Improving a nanobody against Vibrio SicP

The target, the Vibrio chaperone SicP: MNHELLLNRLGEKLGLPLVFDQSNQCMLLLDEHLMVSIAPNDQDWMLRCMLTTVEPEIEGKTFKRALQLNHALNELGIGHIFYEESTRALIYQVRIHSPQNGDEIFEQLTEVVSQYEQLYTDFHQNNLSNEHVTSLGGVHYAD

The starting binder, a nanobody numbered sequentially along its chain: EVQLVESGGGVVQPGGSLRLSCVASRIISNLKAMAWYRQTPGNQRDWLATIISKRIIFYADSVKGRFTVSRDNAKNTVYLQMNSLRPEDTALYYCRDIRRNYWGQGTLVTVSS

Co-folded model of the target and the binder:
């Protein structure tokens, strides 16, 4: 499948002219703070969403929360959180397997952004929560 | 399990306005990405708009500027405000829960002199 054609179709849905940059990725900024990177990886697309930078003073709490959320994502949601050491960042990542058309991509992106916003809010409330995760607010099956 | 019920359809003159509602019949802590579609006889459903949150909303070019989507999470309801209606807006209007792929039964909008 032509990744550039698919990105163009997605751009039509979003009302934005989208292109892959020199690093073969497309960056989106939604609602002024939700950063999404789209990059092709063989037949797939990798969506990477910036959650937070890990502050040294609360590093243990931050990693514990990420592990709790990962358990919930595996049971009830989509994608995974991982730690990127070079930037000290927690990243929410979702693989879109072999996307075939622009409608499919757009629908999967909306699901990813919805999940991303909920995770982002969790990490940017006052003090990291000690509360266990009881819901990610979403349907846990994929199309 | 969630059921979606659209309401607010009816007959209106060209240039008029209607407000459609889509209520989830089951109480959920929050709505997810929701969309509006419409369908005319013999055609596929046309996407109109998707709302992810109060501030993340996308519209089809054909309705941008005339239609507005909003949501009330406390009432578990999504709205479609349709202004400056035209005869070509005559259709059966559906809401959809994108993640669950649930559709409502539709509400009919007729724009006629």
């Amino acid at each position: 499948m032509n990744h550039e054609l698919l990105l163009n179709r997605l751009g039509e849905k979003l009302g934005l002219p989208l292109v892959f940059d020199q690093s073969n990725q497309c960056m989106l900024l939604l609602d002024e703070h939700l950063m999404v990177s789209i990059a092709p990886n063989d037949q797939d697309w990798m969506l990477r969403c910036m959650l937070t930078t890990v502050e040294p003073e609360i590093e243990g709490k931050t990693f514990k929360r990420a592990l709790q959320l990962n358990h919930a994502l595996n049971e009830l949601g989509i994608g995974h959180i991982f730690y990127e050491e070079s930037t000290r960042a927690l990243i929410y990542q979702v693989r879109i397997h072999s996307p075939q058309n622009g409608d499919e991509i757009f629908e999967q992106l909306t699901e990813v952004v919805s999940q991303y916003e909920q995770l982002y809010t969790d990490f940017h409330q006052n003090n990291l929560s000690n509360e266990h995760v009881t819901s990610l607010g979403g349907v846990h099956y994929a199309d | 399990e969630v059921q979606l019920v659209e309401s607010g359809g009816g007959v209106v003159q060209p240039g008029g306005s209607l407000r459609l509602s889509c209520v989830a019949s089951r109480i959920i802590s929050n709505l997810k990405a929701m969309a509006w579609y419409r369908q005319t006889p013999g055609n596929q459903r046309d996407w109109l708009a998707t709302i992810i949150s109060k501030r993340i909303i996308f519209y089809a070019d054909s309705v941008k500027g005339r239609f507005t989507v909003s949501r009330d999470n406390a009432k578990n309801t999504v709205y479609l405000q349709m202004n400056s209606l035209r005869p070509e807006d005559t259709a059966l209007y559906y809401c959809r829960d994108i993640r669950r792929n649930y559709w409502g039964q539709g509400t009919l909008v007729t724009v006629s002199s």

The site is mostly helical. Binder Trp47, Thr50 and Phe58 gather around target Phe106, with charged contacts to either side. Every structure and verdict on binding here comes from computation, not measurement. Each mutant is made from, and compared with, the best design so far, and all mutations are in the binder.

Problem 1. Is the binder predicted to be worse after Lys32 to Arg and Arg99 to Lys?

Solution. No, it is predicted to bind better, and both mutations are kept. In CDR1, Arg32 gives up lysine's hydrogen bond to target Gln118 and only grazes the surface. In CDR3, Lys99 still rests against target Glu111 and adds a backbone hydrogen bond. Binder Ser53 gains one to target Glu117, so the new bonds may outweigh the loss.

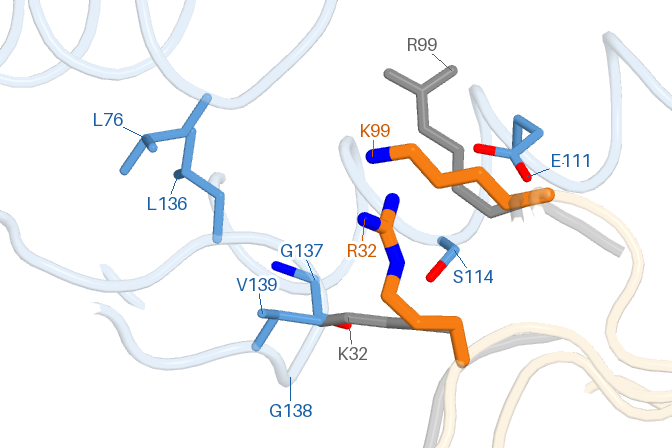
Lys32 to Arg and Arg99 to Lys near target Glu111 and Ser114, with old side chains gray, new ones orange and target residues blue. Throughout, dashed lines are the polar contacts of just the one model drawn; only those that persist from model to model count as bonds in the text.

Problem 2. Is the mutant with Leu31 to Tyr, Ala33 to Pro and Ile57 to Lys a gain or a loss?

Solution. A large predicted gain, and all three carry forward. Leu31 had no steady contact, whereas Tyr31 lies against target Glu117 and Gln118 and makes a backbone hydrogen bond with target Ser114. Ala33 only brushed target Thr110; Pro33 sits against it and Ser114, though binder Thr50 loses Thr110. Position 57 stays off the target, so a closer CDR1 fit is the likely explanation.

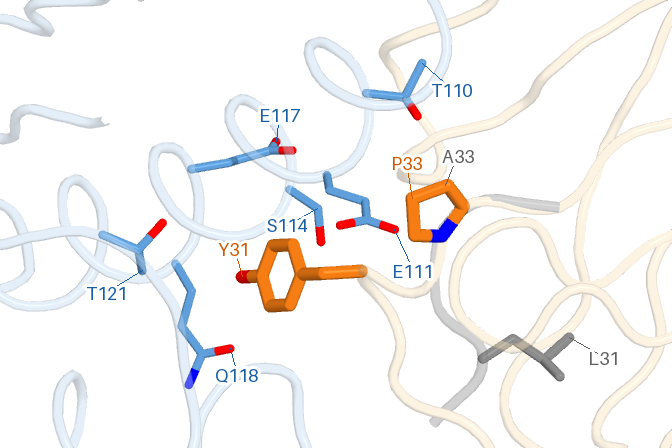
Leu31 to Tyr and Ala33 to Pro near target Thr110, Ser114 and Gln118, with the old binder laid onto the new pose.

Problem 3. How does binding shift with Phe58 to Asp and Arg100 to Val?

Solution. Predicted binding shifts far downward, and no reliable complex emerges. Phe58, in CDR2, covered target Leu14 and Phe106, a greasy patch that probably rejects a carboxylate. Arg100 had no steady contact, but its share is not isolated.

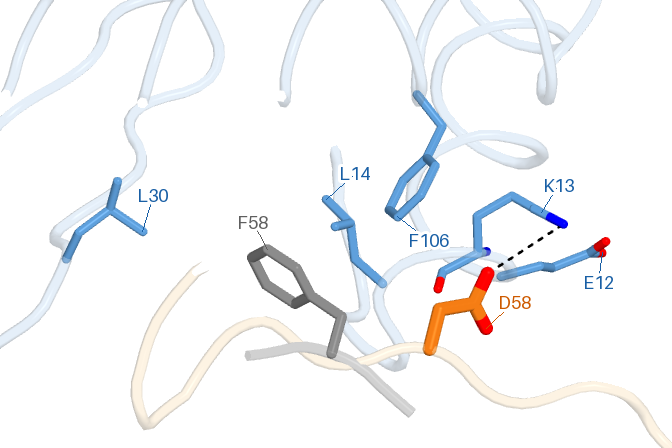
Phe58 to Asp near target Leu14 and Phe106.

Problem 4. Are Arg32 to Ala and Ile52 to Val likely to harm binding?

Solution. No, they are predicted to be neutral, and are not kept. Position 32 is marginal with either side chain. Val52, also branched and nonpolar, retains isoleucine's contacts with target Thr110, Val113 and Ser114, while binder Ile56 now reaches Val113.

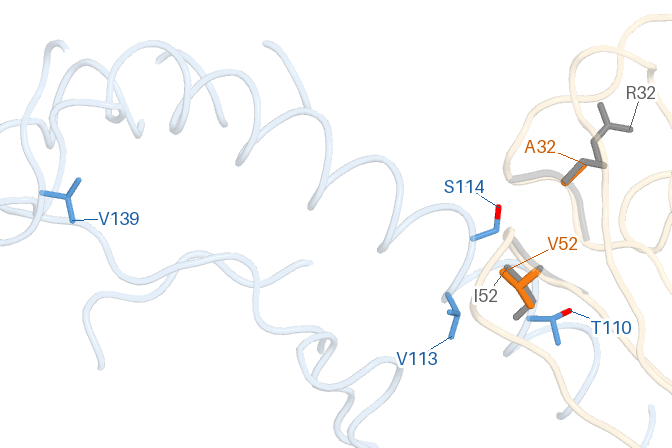
Ile52 to Val and Arg32 to Ala near target Thr110, Val113 and Ser114.

Problem 5. Do Ile28 to Phe, Ser53 to Gly and Phe58 to Trp reduce affinity?

Solution. Yes, predicted affinity falls sharply. Position 28 remains peripheral, and Gly53 loses serine's hydrogen bond to target Glu117. Trp58 additionally reaches target Leu30 and Thr110, but binder Thr50, Ile98 and Lys99 lose contacts. The larger ring may prop the interface apart.

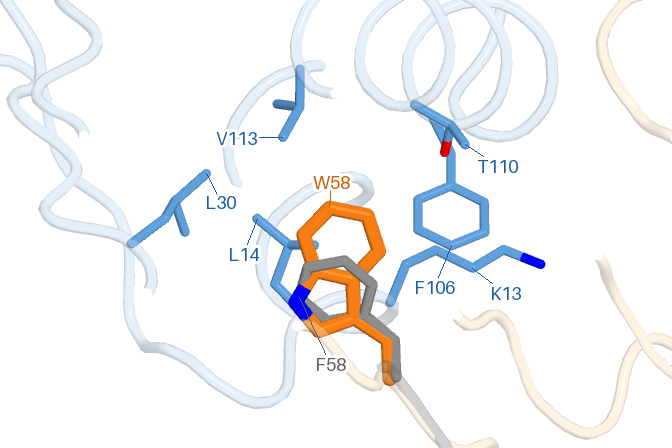
Phe58 to Trp near target Leu14, Leu30 and Phe106.

Problem 6. Is the binder worse after Ile28 to Ser, Arg55 to Ser and Arg96 to Glu?

Solution. Yes, far worse in the prediction, with no dependable placement. Ile28 hardly touched the target, but Arg55 and Arg96 formed salt bridges with target Asp31 and Glu107. Serine cannot form such a bridge, and glutamate would be expected to repel its partner.

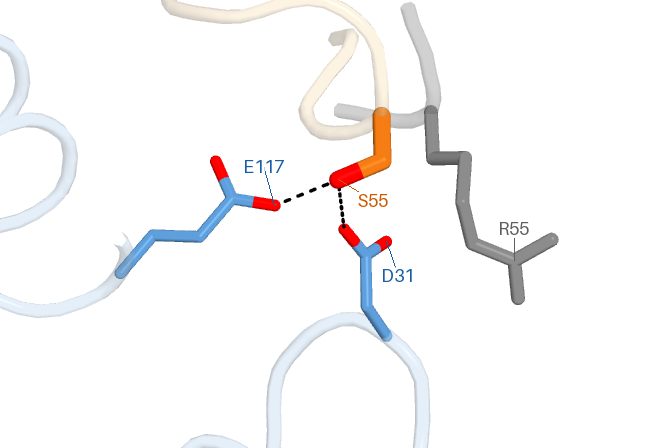
Arg55 to Ser near target Asp31 and Glu117.

Problem 7. Do Arg32 to Asn, Pro33 to Ala and Arg100 to Asn make a gain or a loss?

Solution. A large predicted loss. Position 32 stays marginal and position 100 stays clear of the target. Ala33 only skims target Thr110 and Ser114, where proline fitted closely, and binder Lys99 stops resting on target Glu111. Losing the proline ring is the likeliest cause.

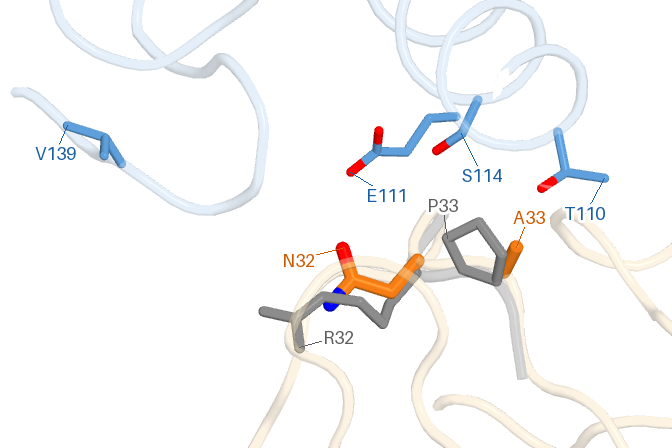
Pro33 to Ala and Arg32 to Asn near target Thr110 and Ser114.

Problem 8. Which way does binding move with Pro33 to His, Thr50 to Ile and Arg55 to Lys?

Solution. Steeply downward in the model, leaving the complex uncertain. Histidine may crowd proline's place against target Thr110 and Ser114, and isoleucine adds bulk beside target Phe106. Lysine keeps the charge facing target Asp31 but is shorter. Any of these could contribute.

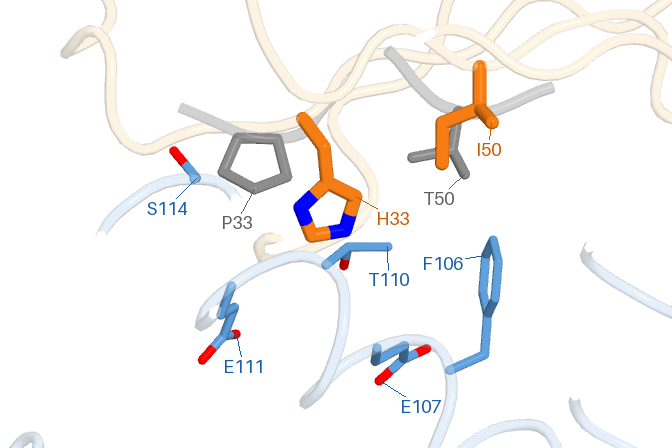
Pro33 to His and Thr50 to Ile near target Phe106, Thr110 and Ser114.

Problem 9. Are Ile27 to Thr and Pro33 to Asp likely to be harmful?

Solution. Yes, they are predicted to be very harmful, and no convincing complex forms. Ile27 only grazed target Val139. Asp33 would replace a nonpolar ring with a negative charge near target Glu111, plausibly a poor match.

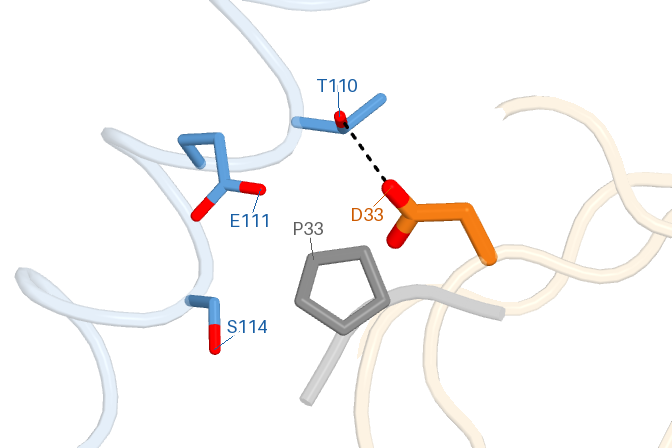
Pro33 to Asp near target Thr110, Glu111 and Ser114.

Problem 10. Do Ser29 to Pro, Phe58 to Tyr and Tyr59 to His lower affinity?

Solution. Yes, computed affinity drops greatly, and the binder's position is uncertain. Ser29 and Tyr59 made only glancing contacts. Tyrosine at 58 may bury a hydroxyl against target Leu14 and Phe106, though proline could also distort CDR1.

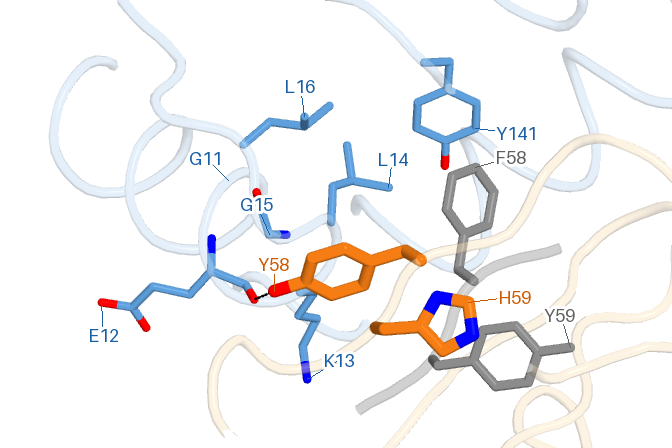
Phe58 to Tyr and Tyr59 to His near target Lys13 and Leu14.

Problem 11. Is the binder worse after Ser29 to Val and Asn30 to Arg?

Solution. No, it is predicted to bind better, and both are kept. Neither new residue steadily touches the target. Binder Pro33 gains target Glu111 and binder Thr50 regains target Thr110. Binder Tyr31 leaves target Ser114 and Glu117, and binder Lys99 no longer rests on Glu111. These exchanges do not clearly explain the gain.

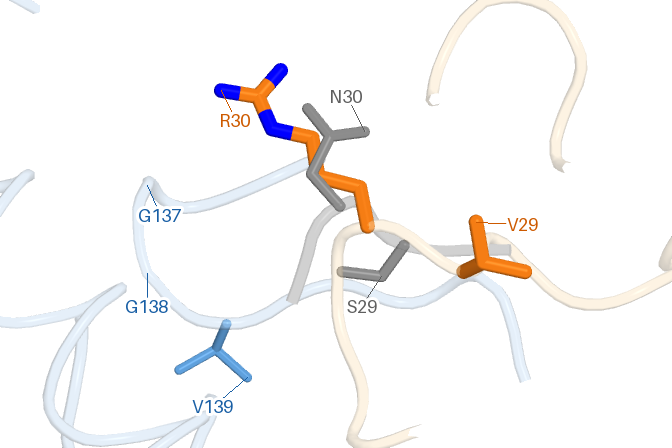
Ser29 to Val and Asn30 to Arg near target Gly137, Gly138 and Val139.

Problem 12. Is the mutant with Ile52 to Asn and Ile56 to Arg a gain or a loss?

Solution. A heavy predicted loss, without a trustworthy complex. Ile52 lay against target Thr110, Val113 and Ser114, and Ile56 against target Asp31. Arginine might seem to suit that acid, but both mutations remove nonpolar surface that probably matters.

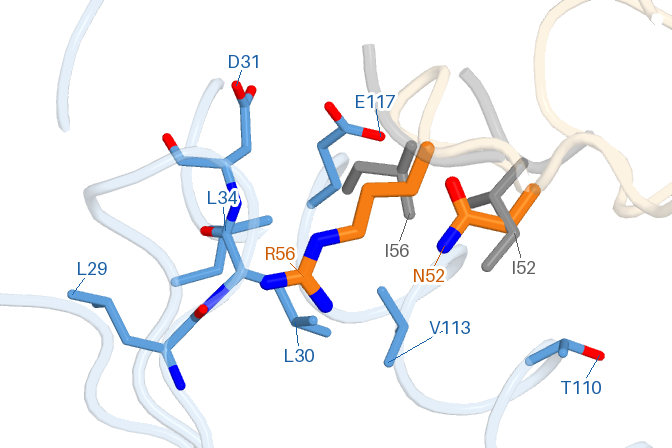
Ile56 to Arg and Ile52 to Asn near target Asp31 and Val113, with the mutant laid onto the earlier design's pose.

Problem 13. How does binding respond to Ile52 to Gln, Phe58 to Tyr and Arg96 to His?

Solution. It is predicted to shift far downward, with no settled placement. Polar groups replace nonpolar contacts with target Val113 and Phe106. Histidine, short and mostly uncharged, is unlikely to preserve the salt bridge to target Glu107.

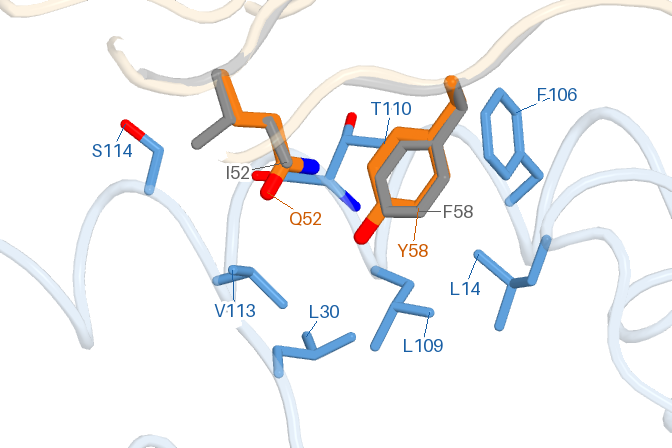
Ile52 to Gln and Phe58 to Tyr near target Phe106 and Val113, with the mutant laid onto the earlier design's pose.

Problem 14. Are Tyr31 to Ser and Ile98 to Leu likely to hurt binding?

Solution. Yes, the predicted harm is large. Ser31 keeps the backbone hydrogen bond that Tyr31 now makes with target Gln118, but loses the ring's contacts with Gln118 and target His140. Leu98 loses isoleucine's contact with target Glu107, and binder Pro33 leaves target Glu111. Side-chain shape seems to matter here.

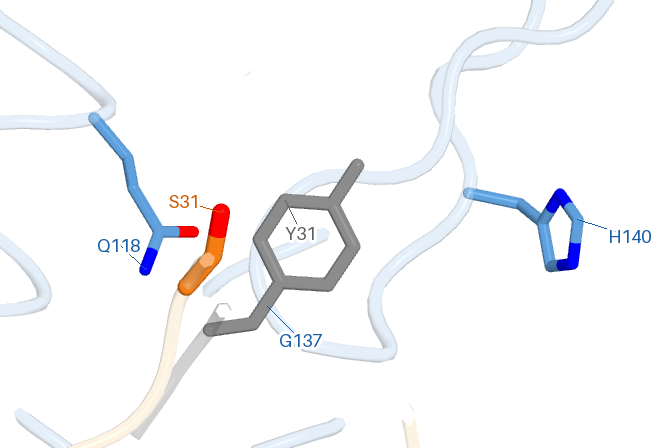
Tyr31 to Ser near target Gln118 and His140.

Problem 15. Do Tyr31 to Phe, Ile56 to Leu and Tyr59 to Gly reduce affinity?

Solution. Yes, predicted affinity decreases greatly, and no reliable complex results. Phenylalanine lacks tyrosine's hydroxyl beside target Gln118 and His140, and leucine changes the branching against target Asp31. Tyr59 only brushed target Lys13, but glycine could loosen the backbone next to binder Phe58. The contacts cannot separate these possibilities.

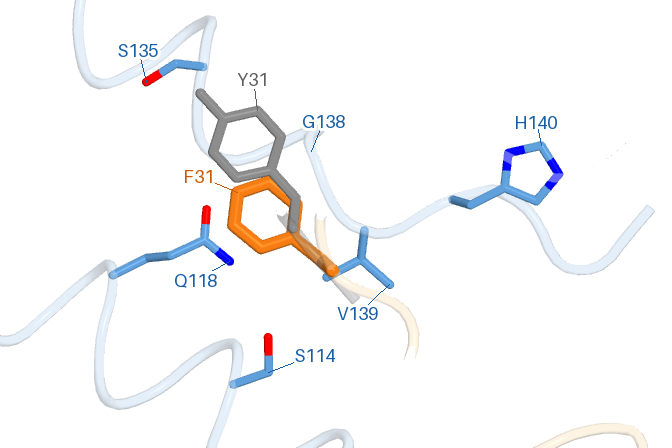
Tyr31 to Phe near target Gln118 and His140.

The best design overall comes from Problem 11 and is predicted to bind far better than the start. It carries Val29, Arg30, Tyr31, Arg32, Pro33, Lys57 and Lys99.

Its sequence: EVQLVESGGGVVQPGGSLRLSCVASRIIVRYRPMAWYRQTPGNQRDWLATIISKRIKFYADSVKGRFTVSRDNAKNTVYLQMNSLRPEDTALYYCRDIKRNYWGQGTLVTVSS

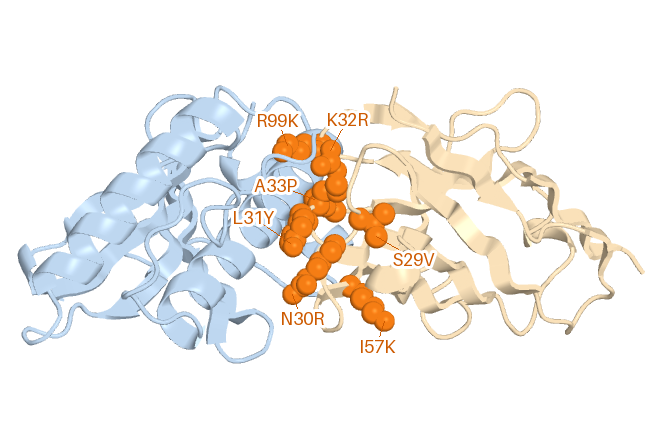
The final complex, with the target pale blue, the binder pale orange and side chains that differ from the start as orange spheres.

Because mutations came in groups, each preference is an inference. The predictions favor a close, largely nonpolar fit: binder Trp47, Thr50 and Phe58 around target Phe106, isoleucine or valine at binder position 52 against target Val113, and binder Pro33 against target Thr110 and Ser114. Around this center they favor binder Tyr31 on target Gln118 and His140, and isoleucines at binder positions 56 and 98.

The target's acids appear to want complementary partners. In the final model, binder Arg55, Arg96 and Arg100 form salt bridges with target Asp31, Glu107 and Asp143, respectively, and binder Ser53 hydrogen-bonds to target Glu117. The predictions argue against giving up those arginines, replacing Pro33 or Tyr31, putting polar side chains at 52, or adding polarity or bulk at 58.